Interviewer: The target is an MPN domain-containing protein from Ligilactobacillus salivarius: MTQEEQTEYRVNHKEDIRVTEIVRLKQIKIARPDWQIYSSTQLGNKIIEEIGENSQETLLLLGLDTKNNVTVLSNLFVGGLSSATIEPRAIFQILILNNCARFIIAHNHPSGDTTPSKNDIAISNRLKKLGELMEIQLIDHIIVSDTLYTSLAEEKYLI

The starting minibinder is: DKFFTRKDAKKLLIAYIFNDEEQLENLLKDLFEEAEKNGIDAREIRRQMKSIFSEFDDDDDDDFYNFLTNMLFRILRDRRR

Modelled complex:
Amino acid sequence: MTQEEQTEYRVNHKEDIRVTEIVRLKQIKIARPDWQIYSSTQLGNKIIEEIGENSQETLLLLGLDTKNNVTVLSNLFVGGLSSATIEPRAIFQILILNNCARFIIAHNHPSGDTTPSKNDIAISNRLKKLGELMEIQLIDHIIVSDTLYTSLAEEKYLI
Amino acid sequence: DKFFTRKDAKKLLIAYIFNDEEQLENLLKDLFEEAEKNGIDAREIRRQMKSIFSEFDDDDDDDFYNFLTNMLFRILRDRRR
Repeated sequence: MTQEEQTEYRVNHKEDIRVTEIVRLKQIKIARPDWQIYSSTQLGNKIIEEIGENSQETLLLLGLDTKNNVTVLSNLFVGGLSSATIEPRAIFQILILNNCARFIIAHNHPSGDTTPSKNDIAISNRLKKLGELMEIQLIDHIIVSDTLYTSLAEEKYLI
Repeated sequence: DKFFTRKDAKKLLIAYIFNDEEQLENLLKDLFEEAEKNGIDAREIRRQMKSIFSEFDDDDDDDFYNFLTNMLFRILRDRRR
């Protein structure tokens, strides 16, 4: 995660200062994986390939355009996940700066059990409510192992 | 109809997300100027703000609301001078 896409901005000095501060906060845009999302099964399999074998819990943000192309794929966190490690502020900064229409979050359970925890459900529903206010909706939360995925939307955990 | 709307809440949250304290302060000033024109008490606006932001039941929500409340007190104190 060493390369960052350069941000285009105007010559206005005052606006340039503000843009620079936003860019320094975290503009993470990684090579597009040529993904267009058309089903939970297709998405789940791709997420398994990305992080399913990770020995540590890894949280991914997938930012989508209006056609459900993945325009942002960002590794938000590596290590033990708790409600304290997921920052909605950082998520929405990335989504807004990249003009995302919708988003998906995903993480792995190294244990192999893709059953969502109470915290997984709680943060997902908090992000859903924030997304409704921000008009950048959370579509799904995908939990993966090395072979399995669970979609919180399919399993009706997203209220 | 509520005076403080979800659209107002979105604007405040965006300014907060990007650490834009100047914009946050300006949005609050504009909100309270309109409230004064309509005879709406500052305490009622604070209550409406808490009503919307409490939907995000989390310690971070309380921190944001407390941050806004402190900024409001500064704005109202400075306007009386």

All structures and binding effects here are computer predictions, not laboratory measurements.

The first mutant is p.Arg6Lys/p.Lys10Arg/p.Phe56Tyr/p.Asp60Tyr. Binder Arg6 grazes target Leu133, Lys10 pairs with target Glu135, Phe56 covers target Lys129, Leu130 and Leu133, and Asp60 has no steady partner. Would binding get stronger?

Designer: Yes, it is predicted to, and this becomes the working design. Lys6 hydrogen-bonds to the target's Glu132 backbone, Arg10 keeps the salt bridge and adds packing against Glu135, and Tyr56 lies against Glu132 and Leu133. Tyr60 stays free. The added contacts may help, but no single change can be credited.

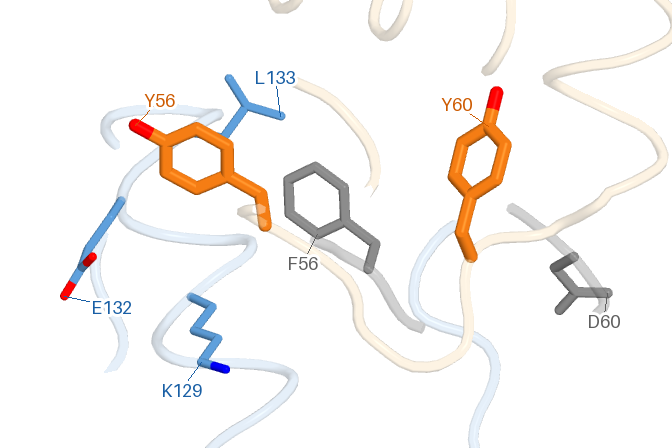
Binder p.Phe56Tyr/p.Asp60Tyr, with old side chains gray, new ones orange, and target Lys129, Glu132 and Leu133 blue. Throughout, dashed lines are the polar contacts of just the one model drawn; the text goes by what most predictions agree on, which may be fewer bonds.

Interviewer: How does p.Lys6Ile/p.Arg10Gln/p.Tyr16Phe affect affinity? Besides those Lys6 and Arg10 contacts, it involves binder Tyr16, which makes a backbone hydrogen bond to target Arg89.

Designer: Predicted affinity falls. Ile6 only brushes target Leu133, Gln10 bonds to that residue's backbone, and Phe16 rests on Arg89. Losing the links to target Glu132 and Glu135 plausibly outweighs these contacts.

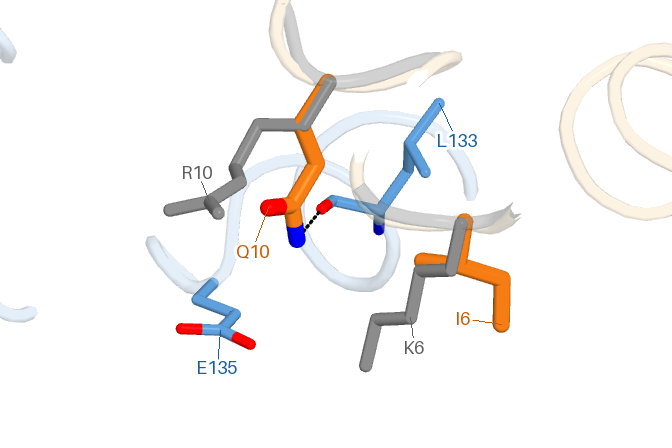
Binder p.Lys6Ile/p.Arg10Gln with target Leu133 and Glu135.

Interviewer: Would p.Ile17His/p.Asp57Ala bind any differently? Binder Ile17 contacts target Arg89 and Gln93, while Asp57 pairs with target Arg126 and touches Leu130.

Designer: Yes, it is expected to bind far more weakly. No reliable bound arrangement emerges, so contacts cannot explain it. Polar histidine may suit isoleucine's site poorly.

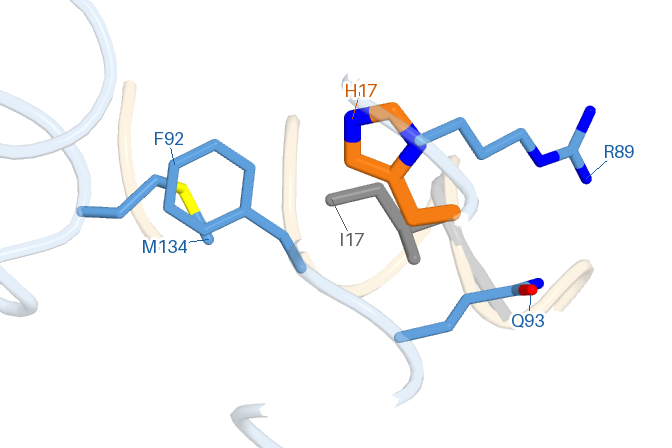
Binder p.Ile17His with target Arg89, Phe92, Gln93 and Met134.

Interviewer: Is p.Tyr16Trp/p.Phe18Leu tighter or looser? Binder Tyr16 bonds to target Arg89, and Phe18 lies against target Gln93, Ile96 and Leu97.

Designer: Tighter in the prediction, so both changes carry forward. Trp16 keeps the backbone bond and adds packing against Arg89, while Leu18 retains Ile96 and Leu97. Binder Ile17 now also reaches target Phe92, Ile96 and Met134. The broad ring may suit arginine's long side chain, and the smaller leucine may let Ile17 settle in.

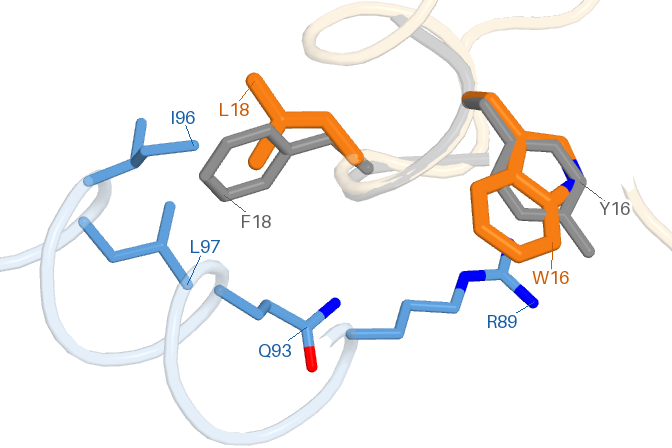
Binder p.Tyr16Trp/p.Phe18Leu with target Arg89, Gln93, Ile96 and Leu97.

Interviewer: Would p.Ile14Val/p.Leu18Ser strengthen binding? Binder Ile14 touches target Ile96 and Met134, beside Leu18's site on Ile96 and Leu97.

Designer: No, modelled binding weakens greatly. Val14 keeps only Met134, and Ser18 scarcely reaches Ile96. A small polar serine probably leaves this hydrophobic patch uncovered.

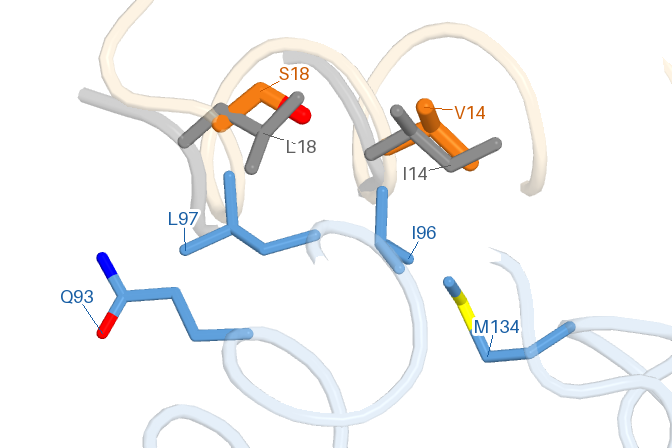
Binder p.Ile14Val/p.Leu18Ser with target Gln93, Ile96, Leu97 and Met134.

Interviewer: What does p.Ile17Leu/p.Glu21Ile/p.Phe53Met/p.Asp57Glu do to affinity? Binder Ile17 fills the site around target Phe92, Glu21 is free, Phe53 touches target Leu133, and Asp57 pairs with target Arg126.

Designer: Computed affinity drops sharply, with no dependable placement of the binder. Leucine's different branching might fit position 17 badly, but the four changes cannot be separated.

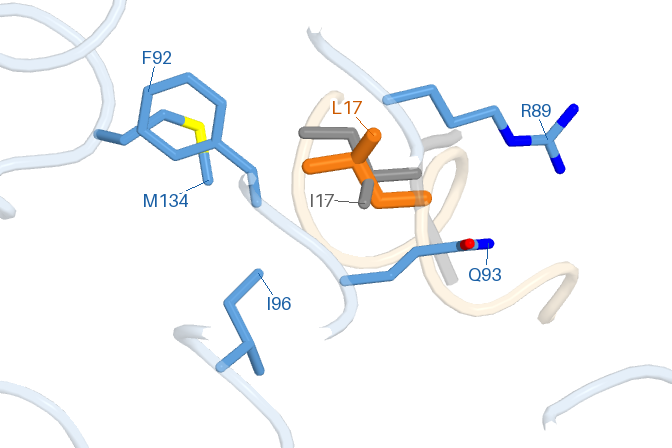
Binder p.Ile17Leu with target Arg89, Phe92, Gln93, Ile96 and Met134.

Interviewer: Would p.Asp59Glu/p.Leu76Val make a difference? Binder loop residue Asp59 just reaches target Arg126, and Leu76, in the fourth helix, has no lasting target contact.

Designer: Yes, predicted binding is stronger, and both join the working design. Glu59 lies against Arg126 and forms a salt bridge, probably helped by its extra methylene. Val76 stays off the target, though an indirect contribution is possible.

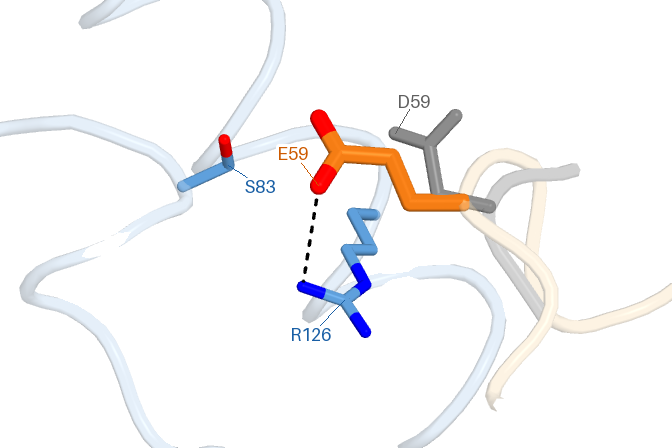
Binder p.Asp59Glu with target Ser83 and Arg126.

Interviewer: Is p.Tyr56Gln/p.Glu59Asp tighter or looser? Binder Tyr56 sits on target Leu133, and Glu59 holds that bridge.

Designer: Much looser, by prediction. Neither replacement holds a steady contact, and binder Asp58 loses its salt bridge to target Lys129. Removing a ring and shortening the acid probably costs both packing and reach.

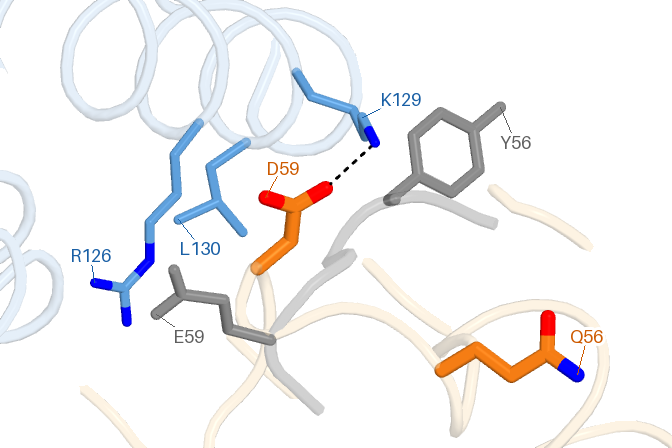
Binder p.Tyr56Gln/p.Glu59Asp with target Arg126, Lys129 and Leu130.

Interviewer: Would binding improve with p.Asn19Ala/p.Tyr56Trp? Binder Asn19 hydrogen-bonds to target Arg89, and Tyr56 still covers target Leu133.

Designer: No, it is predicted to weaken substantially. Ala19 loses the hydrogen bond, Trp56 moves onto target Leu130, and binder Arg10 leaves Leu133. The missing bond, the bulkier ring or both could be responsible.

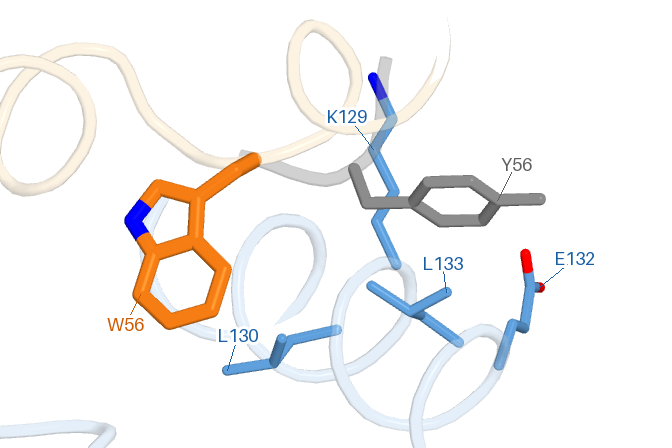
Binder p.Tyr56Trp with target Lys129, Leu130, Glu132 and Leu133.

Interviewer: How does p.Arg10Ile/p.Leu18Thr alter affinity? Binder Arg10 spans target Leu133, Met134 and Glu135, while Leu18 covers target Ile96 and Leu97.

Designer: Expected affinity is far lower, and the complex is too uncertain to read contacts from. Chemically, isoleucine cannot form the salt bridge, and threonine offers less hydrophobic surface than leucine.

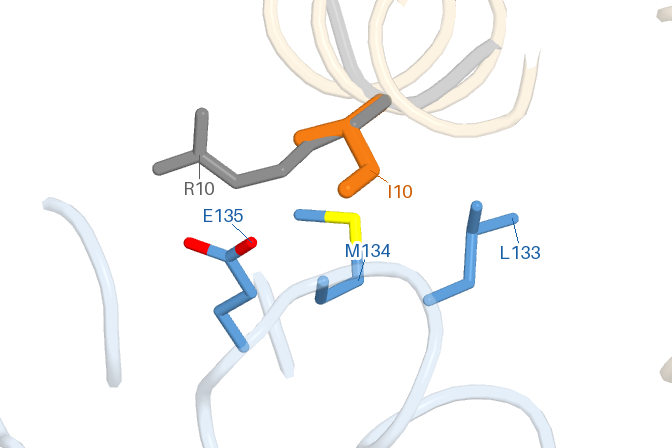
Binder p.Arg10Ile with target Leu133, Met134 and Glu135.

Interviewer: Would p.Ala9Glu/p.Ile17Val bind differently? Binder Ala9 skims target Leu133, and Ile17 contacts target Arg89, Phe92, Gln93, Ile96 and Met134.

Designer: Yes, far more weakly in the model. Glu9 still only skims Leu133, while Val17 keeps just Phe92 and Gln93. Valine seems too short for the site, although the new charge may also hurt.

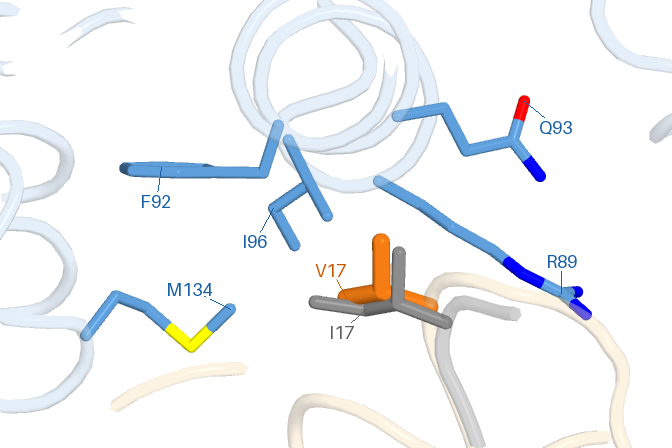
Binder p.Ile17Val with target Arg89, Phe92, Gln93, Ile96 and Met134.

Interviewer: Is p.Tyr56Phe/p.Asp57Pro tighter or looser? Binder Tyr56 meets target Leu133, and Asp57 meets target Arg126 and Leu130.

Designer: It is computed to be much looser. Phe56 touches target Lys129, Leu130 and Leu133, but Pro57 finds no partner, the binder shifts, and its Asp58 loses the Lys129 bridge. Proline's restricted backbone may distort the loop.

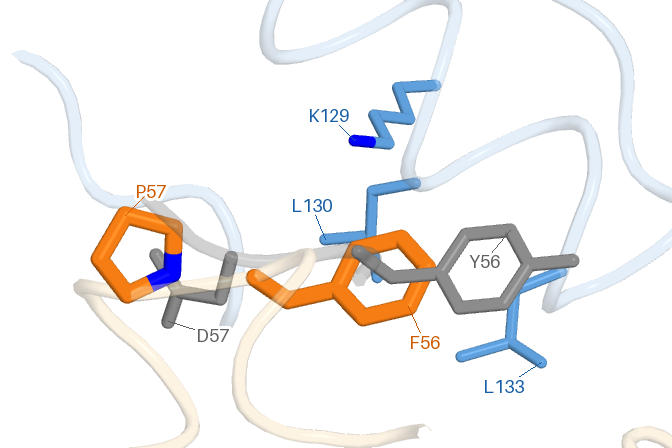
Binder p.Tyr56Phe/p.Asp57Pro with target Lys129, Leu130 and Leu133.

Interviewer: Would p.Ile14Thr/p.Asp57Leu bind more strongly? Binder Ile14 rests on target Ile96 and Met134, and Asp57 has its bridge to target Arg126.

Designer: Yes, predicted binding strengthens, and both changes are kept. Thr14 only grazes its neighbours, Leu57 lies on target Leu130, and binder Leu13 and Tyr56 gain target Leu133 and Glu132 respectively. Yet the loop's salt bridges disappear. Leucine may suit nonpolar Leu130, but the contacts do not fully explain the gain.

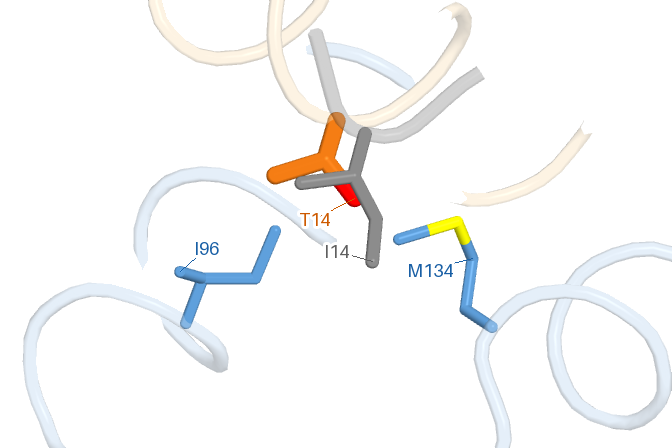
Binder p.Ile14Thr with target Ile96 and Met134.

Interviewer: What happens to affinity with p.Asp20Thr/p.Tyr56Ile? Binder Asp20 brushes target Arg18, and Tyr56 lies against target Glu132 and Leu133.

Designer: It falls steeply in the prediction. Thr20 is free, and Ile56 touches target Leu130 and Leu133, while binder Leu13, Phe53 and Leu57 lose packing there. A branched side chain may support its neighbours less well than tyrosine's flat ring.

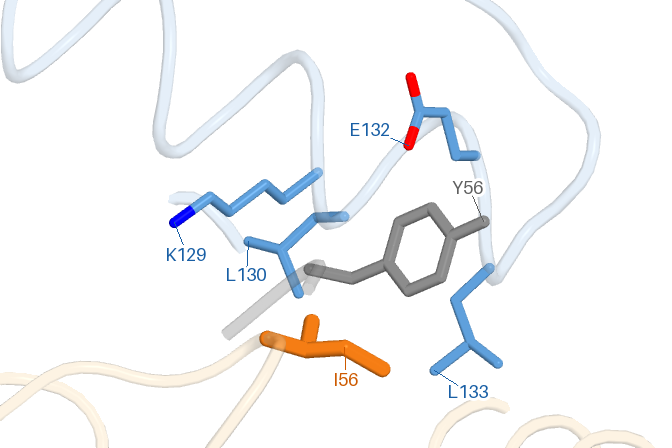
Binder p.Tyr56Ile with target Lys129, Leu130, Glu132 and Leu133.

Interviewer: Would p.Glu22Lys/p.Glu55Lys/p.Asp61Phe alter binding? Binder Glu22 and Glu55 graze target Arg18 and Lys129 respectively, and Asp61 forms a salt bridge with target Arg126.

Designer: Yes, modelled binding is stronger, making this the working design. Phe61 takes over target Leu130 from binder Leu57, and binder Tyr60 now hydrogen-bonds to target Glu87 and rests on Pro88. Neither lysine makes much contact, so the rearranged loop is the likelier cause.

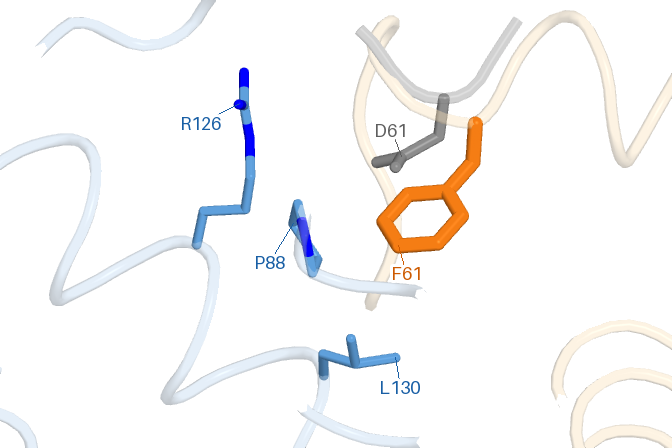
Binder p.Asp61Phe with target Pro88, Arg126 and Leu130.

Interviewer: Is p.Ala9Asp/p.Ile17Val tighter or looser? Binder Ala9 lightly touches target Leu133, and Ile17 still fills the site around target Phe92.

Designer: Far looser, the prediction says. Asp9 presses on Leu133, but Val17 loses target Arg89, Ile96 and Met134, and binder Lys6 loses its hydrogen bond. Underfilling is again plausible, though both valine mutants also put an acid at position 9.

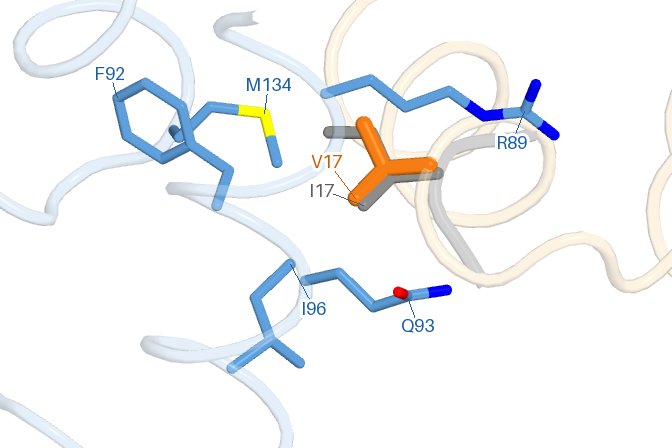
Binder p.Ile17Val with target Arg89, Phe92, Gln93, Ile96 and Met134.

Interviewer: Which design comes out best overall?

Designer: The working design after p.Glu22Lys/p.Glu55Lys/p.Asp61Phe, with a confidently modelled interface and far better predicted binding than the start: DKFFTKKDARKLLTAWILNDEKQLENLLKDLFEEAEKNGIDAREIRRQMKSIFSKYLDEYFDDFYNFLTNMLFRIVRDRRR

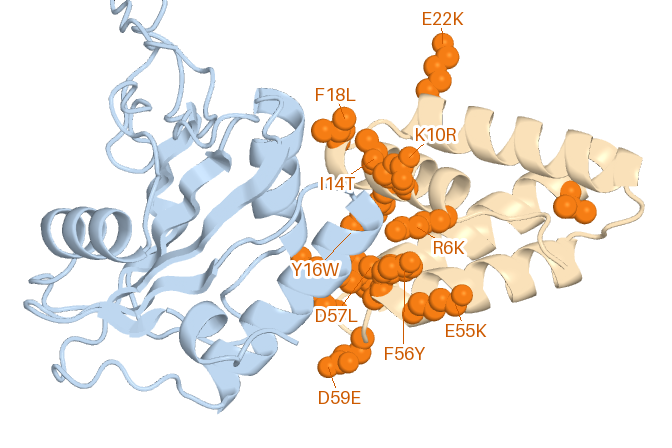
The final complex, with the target pale blue, the binder pale orange, and side chains that differ from the start as orange spheres.

Interviewer: What does this target want from a binder?

Designer: The predictions favor hydrophobic packing edged with polar contacts. In the binder's first helix, that means isoleucine at 17 against target Phe92, Ile96 and Met134, and leucine at 18 against Ile96 and Leu97. Binder Trp16 and Asn19 hold target Arg89, while the long, basic Lys6 and Arg10 reach the target's Glu132 backbone and Glu135.

Further along, they favor binder Phe53 and Tyr56 over target Leu133, aromatics at 60 and 61 against target Pro88 and Leu130, and acids at 58 and 59 facing target Arg126. The salt bridges from binder positions 57 and 61 appear replaceable.

They disfavor mutants that replace binder Ile17, put small polar residues at 18 or acids at 9, remove the charge at 10, exchange Tyr56, or place proline at 57. Each of those changes comes with others, so individual blame remains an inference.